Scientist: This site on an AsnC/Lrp transcription regulator's ligand binding domain sets a strand edge, with backbone hydrogen bonds to satisfy, beside a mix of greasy and charged side chains. How does a 78-residue minibinder meet both demands?

The target is MILGYHARIDPSMIGRAFEVHVEFELADQGKDTVEAFEAALVAFEQVVEARRMFGRPDYLALVAVADLPTYEQFMTRQLMALPGLGRLQSRFAMKTIKSEILST

The starting binder is GEILTAEYDGLSLSIYEYEDKDGIEYEISLTYYGANKESIEKVKKDALEKLKNVEDEEIKKEFIETIESILEALIEKQ

Predicted complex (target, then binder):
């Protein structure tokens, strides 16, 4: 039995260990734009979690891919093409010396 | 804390350092909101100039490679 291991079973365990926290703000929050954005965002397999916020940012997402070059192509080709997108912020670790405390 | 921030119209790039008892993590924050190619190149130039102040050559090399890769991908998207 693995005690204490019950919150972090995700795709990163199978070769998508590079995680990026992404914030989105829409330039237009019309109903049709919001529906199109949300549908497109959740359709990406790389997006393992997505939340609509009641403040800024409009959305928080967790993206999991194999490595940084893969994220760069996903971001520029797919995320930046999302309908209604006004602002995109990516945060990712550049180098981790030790990660035991960073499990959250 | 913040190691650098480079910002020009439509793009902001920052590098942060997080230090705790178990080690150091470096994080990049890239915020894009409509930058054109000129603005991206200015951010790149400013970031690379600021990286000259980083004393650890191995980390500096990692920062340079990462920043060039990301910003060149954005430029090609333009």
């Amino acid at each position: 039995m693995i005690l204490g291991y019950h919150a972090r079973i995700d795709p990163s365990m199978i070769g998508r260990a590079f995680e990026v926290h992404v914030e989105f703000e829409l330039a237009d929050q019309g109903k049709d734009t919001v529906e199109a954005f949300e549908a497109a965002l959740v359709a990406f397999e790389q997006v393992v979690e997505a939340r609509r916020m009641f403040g800024r940012p409009d959305y928080l997402a967790l993206v999991a891919v194999a490595d940084l070059p893969t994220y760069e192509q996903f971001m520029t080709r797919q995320l930046m093409a999302l309908p209604g997108l006004g602002r995109l912020q990516s945060r990712f670790a550049m180098k981790t010396i030790k990660s035991e405390i960073l499990s959250t | 804390g913040e190691i650098l921030t480079a910002e020009y119209d439509g793009l902001s790039l920052s590098i942060y350092e997080y230090e705790d008892k178990d080690g150091i993590e470096y994080e990049i924050s890239l915020t894009y909101y409509g930058a054109n190619k000129e603005s991206i190149e200015k951010v790149k130039k400013d970031a690379l100039e600021k990286l000259k102040n980083v004393e650890d050559e191995e980390i500096k090399k990692e920062f340079i490679e990462t920043i060039e890769s990301i910003l060149e991908a954005l430029i090609e998207k333009q």

Colleague: Every structure and outcome here comes from computational prediction, with no assay behind it. The binder's third strand pairs with that edge, and its second helix lies alongside. Mutated positions are always the binder's, and the residues they touch are the target's.

Scientist: Take E to Q at position 25, I to T at 28 and L to F at 30. The originals touch A93, F92 and M94, and M75 and S90, respectively. How would engagement change?

Colleague: It is predicted to weaken greatly, leaving no reliable placement. Threonine may cover F92 poorly, but the mutations can't be separated.

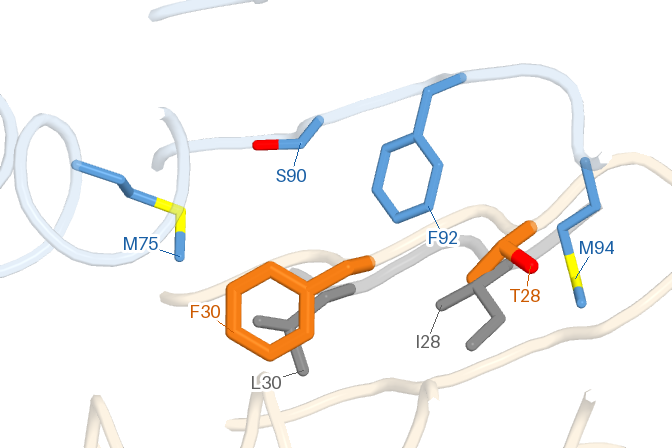
I to T at 28 and L to F at 30 near target M75, S90, F92 and M94, with old side chains gray, new ones orange and target residues blue. In every panel, a dashed line is a polar contact in that particular model; the text follows the consensus of the predictions, so the two can differ.

Scientist: How do Y to N at position 26, S to K at 29 and I to Q at 70 look? Y26 pairs with M94 and K95, S29 hydrogen-bonds to Q89, and I70 meets L68, E72 and F92.

Colleague: Very poor for predicted binding, with no dependable pose. A polar amide plausibly suits L68 and F92 badly.

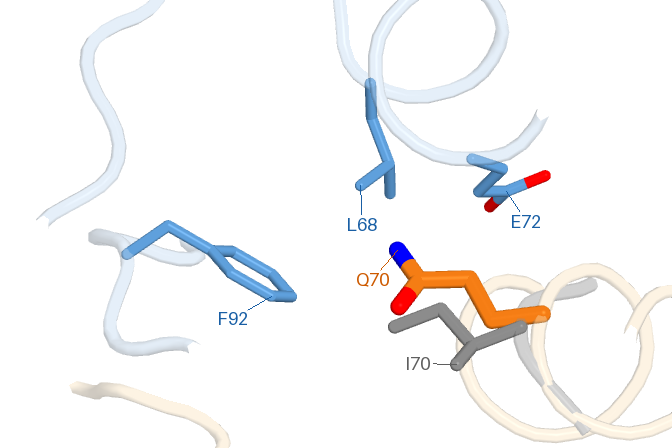
I to Q at 70, overlaid on the earlier pose, near target L68, E72 and F92.

Scientist: How would binding shift with E to D at position 27, E to L at 62 and A to I at 73? E27 rests on R91, E62 grazes M94, and A73 grazes E72 and T76.

Colleague: It is expected to weaken sharply, and the docking becomes uncertain. Shorter aspartate might reach R91 less easily.

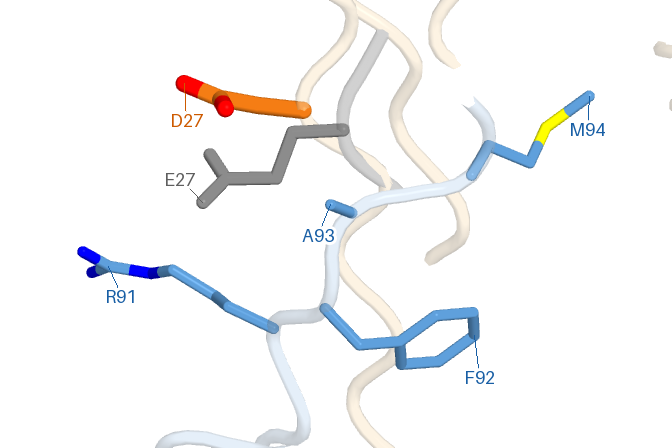
E to D at 27, overlaid on the earlier pose, near target R91 through M94.

Scientist: What about D to G at position 20, E to Q at 25 and Y to F at 32? D20 has no steady partner, E25 touches A93, and Y32 lies against M80 while pairing with L88.

Colleague: Modelled engagement weakens. F32 keeps both contacts, while Q25 loses A93. That loss, the missing hydroxyl or a looser loop could contribute.

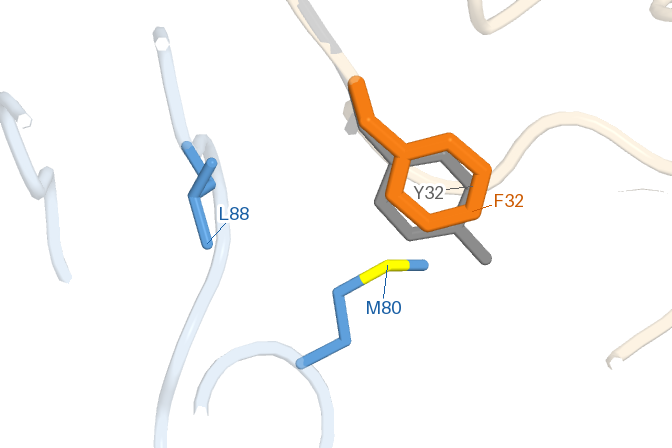
Y to F at 32 beside target M80 and L88.

Scientist: How do I to V at position 24, E to A at 62 and F to W at 63 look? I24 pairs with I97, and the others sit by M94.

Colleague: Predicted binding deteriorates badly. Tryptophan may be too bulky, but there is no trustworthy pose to check.

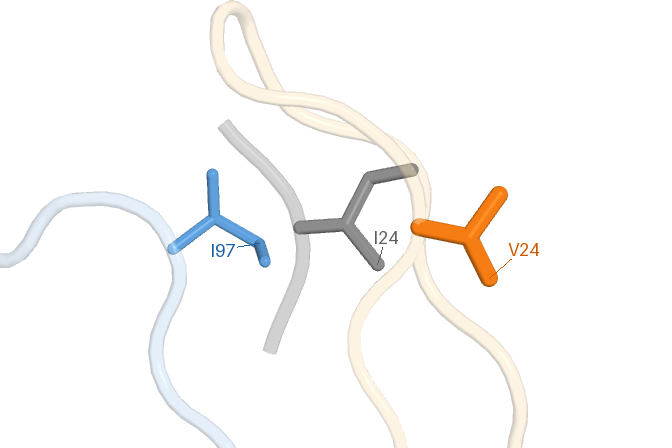
I to V at 24, overlaid on the earlier pose, beside target I97.

Scientist: Suppose the binder takes L to F at position 30, T to I at 66 and S to V at 69. L30 touches M75 and pairs with S90, T66 meets L68 and M94, and S69 hydrogen-bonds to E72.

Colleague: Binding is predicted to strengthen greatly, making this the best design so far and the base for what follows. F30 keeps its pairing, F30 and I66 both reach F92, V69 meets L68 and E72, and I70 gains Y71 and M75. Together they probably form a more continuous hydrophobic surface, burying fewer hydroxyls.

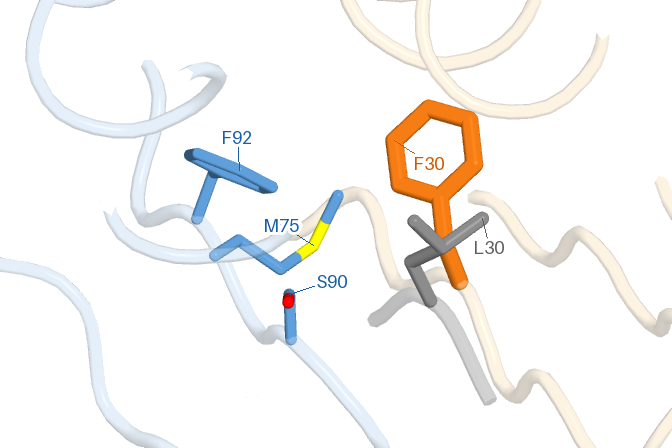
L to F at 30 among target M75, S90 and F92.

Scientist: How would E to A at position 27, T to A at 31 and Y to V at 32 change engagement? E27 now forms a salt bridge with R91, T31 touches R87 and hydrogen-bonds to Q89, and Y32 covers M80.

Colleague: It weakens greatly in the prediction. A27 touches A93, A31 keeps only Q89 packing, and V32 only its backbone bond. Strand pairing apparently needs side-chain support.

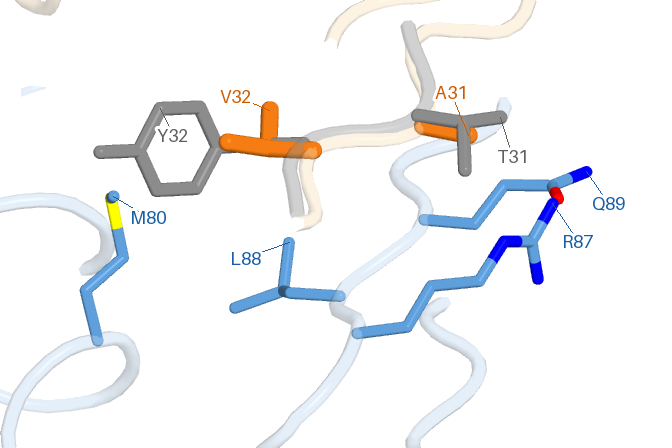
Y to V at 32 and T to A at 31 near target M80, R87, L88 and Q89.

Scientist: And F to S at position 30, Y to N at 32 and I to A at 70? These cover F92, M80 and the patch around L68 and M75.

Colleague: Very poor; computed binding deteriorates and no clear pose emerges. Shrinking all three probably strips away much of the hydrophobic contact.

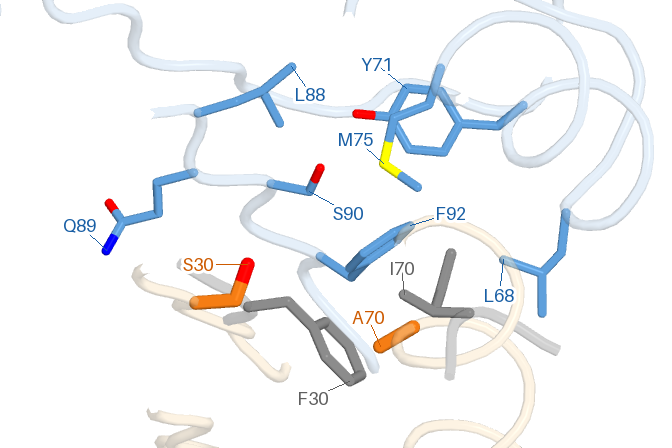
I to A at 70 and F to S at 30, overlaid on the earlier pose, near target L68, Y71, M75 and F92.

Scientist: How would binding shift with T to L at position 31, Y to L at 32 and A to Y at 73? T31 meets R87 and Q89, Y32 meets M80, and A73 meets E72.

Colleague: A large drop is predicted, with placement unresolved. Tyrosine at 73 might crowd the target helix, and the ring at 32 is gone too.

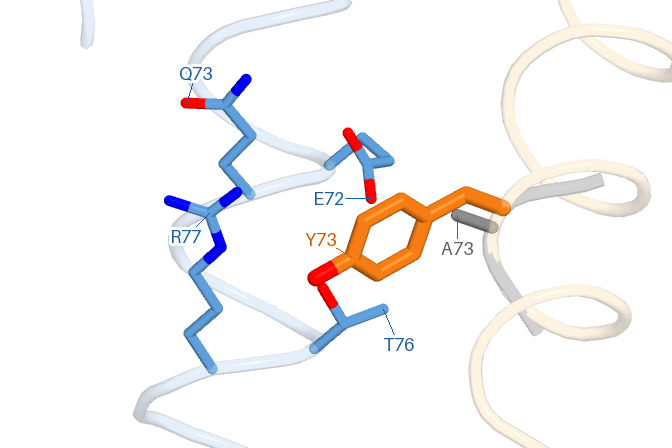
A to Y at 73, overlaid on the earlier pose, near target E72, Q73, T76 and R77.

Scientist: Consider D to F at position 22, I to V at 28 and T to R at 31. D22 has no steady contact, I28 touches F92, and T31 touches R87 and Q89.

Colleague: Predicted engagement weakens. F22 brushes T96 and K98, and V28 keeps only its backbone bond. R31 forms a salt bridge with the target's E25, but repulsion from nearby R87 may offset it.

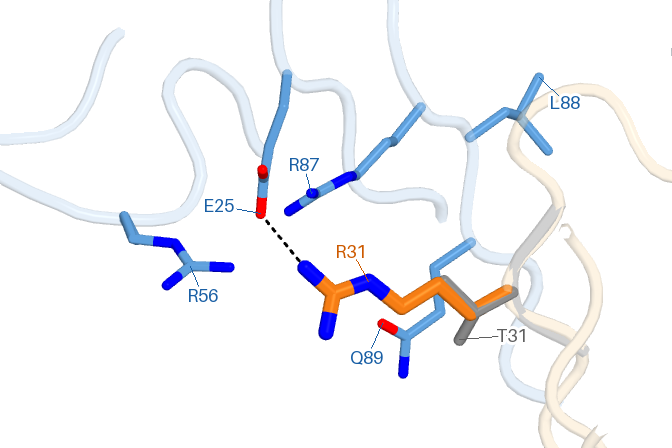
T to R at 31 near target E25, R56, R87 and Q89.

Scientist: How do E to R at position 25, S to M at 29 and A to Q at 73 look? Binder E25 touches K95, S29 meets Q89 and R91, and A73 meets E72.

Colleague: Modelled binding deteriorates steeply. M29 and Q73 keep those partners, but R25 merely grazes T96. F30 trades F92 for M75, I70 loses Y71 and M75, and binder K77 nears target R77, suggesting an unfavorable shift in seating.

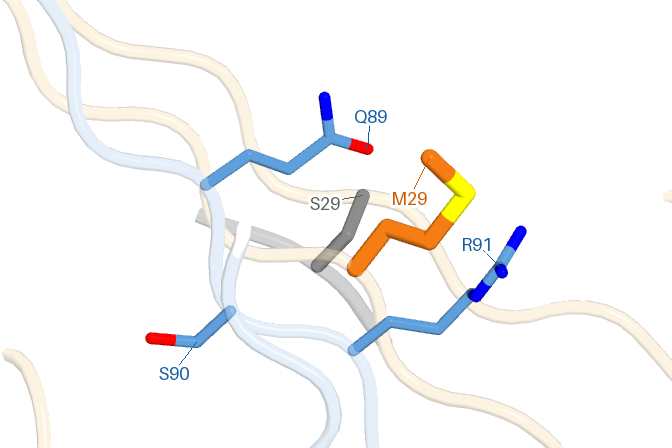
S to M at 29 beside target Q89, S90 and R91.

Scientist: What if it takes D to V at position 22, I to W at 59 and F to K at 63? D22 lacks a partner, I59 grazes M94, and F63 rests against it.

Colleague: Binding is expected to weaken. V22 brushes K95, W59 finds no steady contact, and K63 still meets M94, whose nonpolar side chain probably suits a charge poorly.

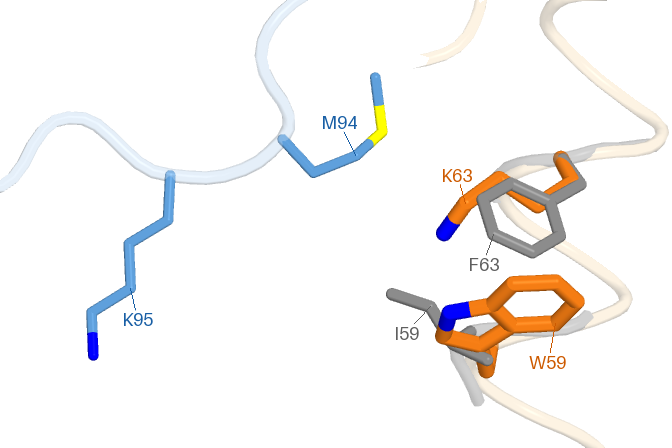
F to K at 63 and I to W at 59 near target M94 and K95.

Scientist: How would I to L at position 28, I to A at 59 and A to G at 73 change engagement? I28 touches F92, I59 grazes M94, and A73 meets E72.

Colleague: It strengthens in the prediction, so this variant carries forward as the best design so far. L28 keeps only the backbone bond, A59 has no steady partner, and G73 skims E72 and T76. These contacts don't explain the gain.

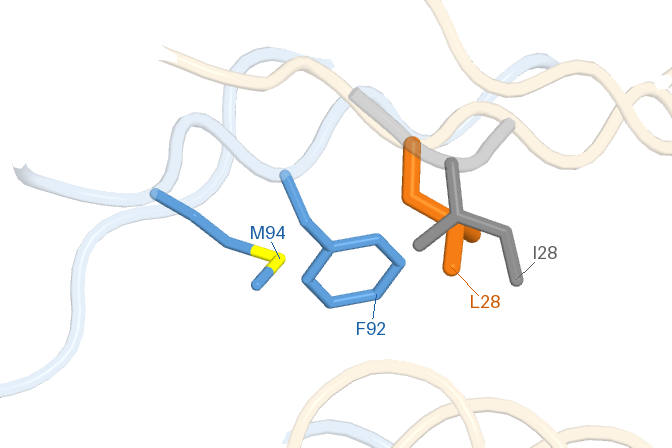
I to L at 28 beside target F92 and M94.

Scientist: How about Y to A at position 32, E to R at 58 and K to H at 77? Y32 and K77 both touch M80, while E58 has no steady contact.

Colleague: Very poor for predicted binding. A32 still pairs with L88, R58 stays free, and H77 moves to target T76 and R77. Both lost contacts with M80 are plausible costs.

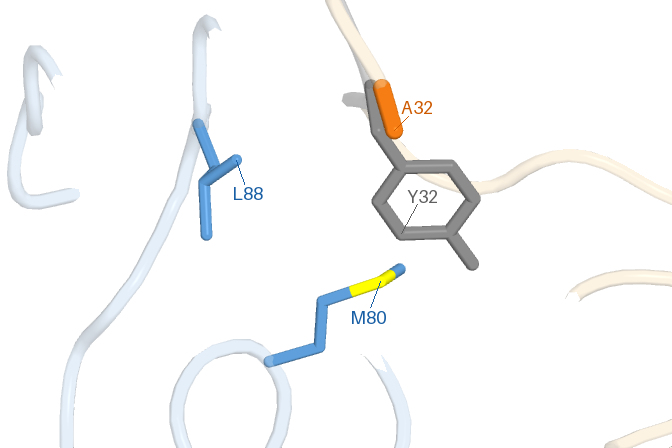
Y to A at 32 beside target M80 and L88.

Scientist: How would binding shift with T to F at position 31, E to L at 58 and I to F at 66? T31 meets R87 and Q89, E58 is free, and I66 spans L68, F92 and M94.

Colleague: It is predicted to fall sharply, despite new loop salt bridges to K95. F31 loses R87, F66 loses M94, and F30 leaves F92. The added rings may disturb the fit.

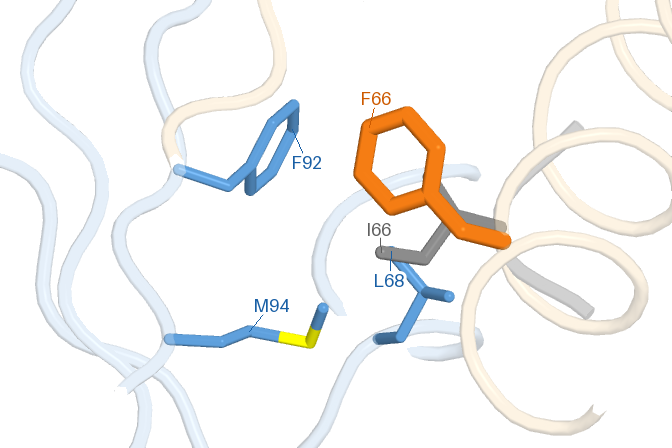
I to F at 66 among target L68, F92 and M94.

Scientist: Take D to F at position 22, D to E at 56 and E to G at 62. D22 now grazes T96, D56 is free, and E62 lies against M94.

Colleague: Computed engagement weakens greatly. F22 brushes K95, G62 loses M94, and F30 again leaves F92. Glycine here may both remove packing and loosen the helix.

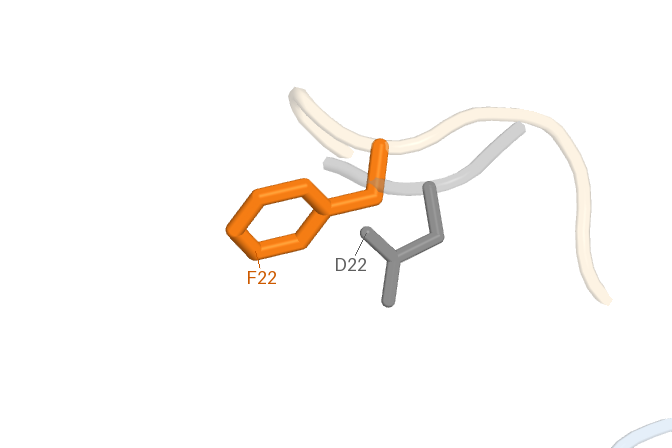
D to F at 22, with no target residue close enough to draw.

Scientist: How do L to H at position 28, S to L at 29 and F to L at 63 look? L28 pairs with F92, S29 meets Q89 and R91, and F63 touches M94.

Colleague: Unremarkable, with predicted binding about unchanged, so they aren't kept. H28 adds F92 packing and L29 keeps its partners, while L63 loses M94. Gains and losses may cancel.

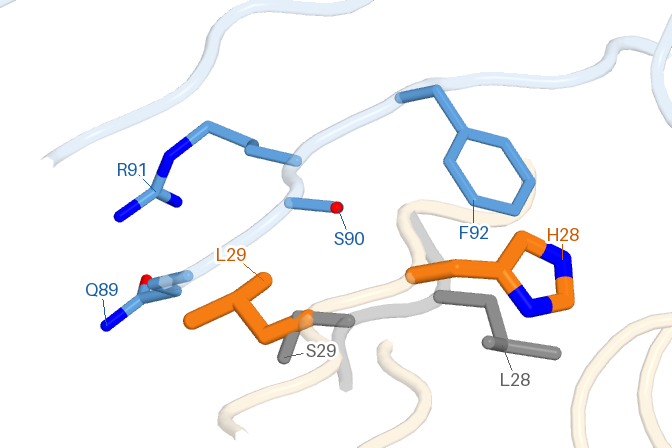
S to L at 29 and L to H at 28 along target Q89 through F92.

Scientist: And with D to S at position 22, E to M at 65 and I to L at 70? D22 grazes T96, E65 touches L68, and I70 spans L68, Y71, E72, M75 and F92.

Colleague: Binding is expected to weaken. S22 hydrogen-bonds to K95 and M65 keeps L68, but L70 retains only E72 and F92. Isoleucine's shape seems to matter beyond its greasiness.

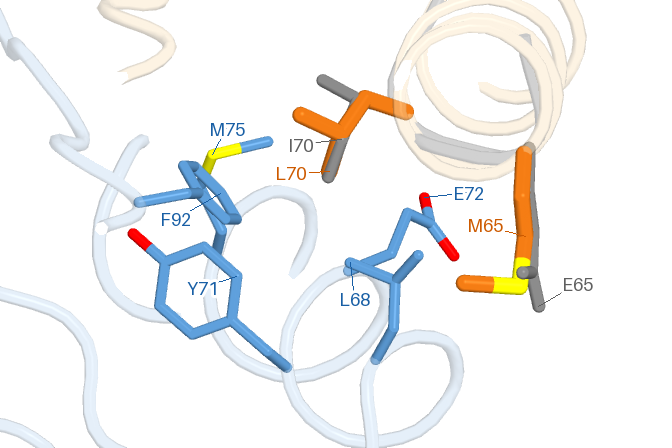
I to L at 70 and E to M at 65 near target L68, Y71, E72, M75 and F92.

Scientist: Which design is best overall?

Colleague: The one carrying L28, F30, A59, I66, V69 and G73, predicted to bind far better than the start, with a confidently modelled interface.

Its sequence is GEILTAEYDGLSLSIYEYEDKDGIEYELSFTYYGANKESIEKVKKDALEKLKNVEDEEAKKEFIEIIEVILEGLIEKQ

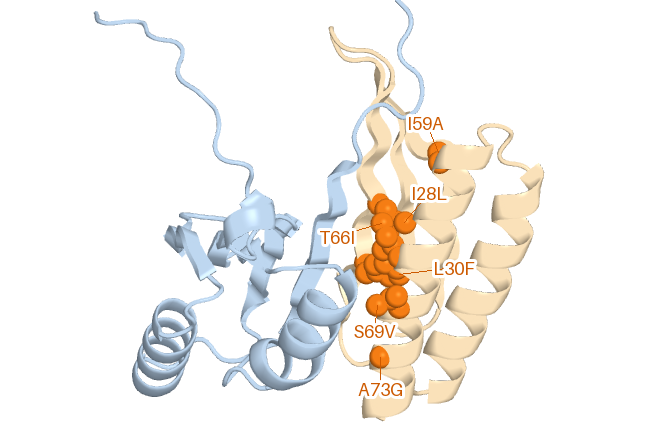
The final complex, target pale blue and binder pale orange, with side chains that differ from the start as orange spheres.

Scientist: So what does this target want?

Colleague: The predictions favor a binder strand paired through positions 26, 28, 30 and 32, with glutamate at 27 for target R91, phenylalanine at 30 for F92, threonine at 31 for R87 and Q89, and tyrosine at 32 for M80. On the binder's helix they favor branched hydrophobic residues, I66, V69 and I70, over the target's L68 and F92 patch, and something small at 73. They disfavor shrinking 32, making 70 polar, and adding bulk at 31 or a ring at 66. Because the mutations come in groups, each single-position preference remains an inference.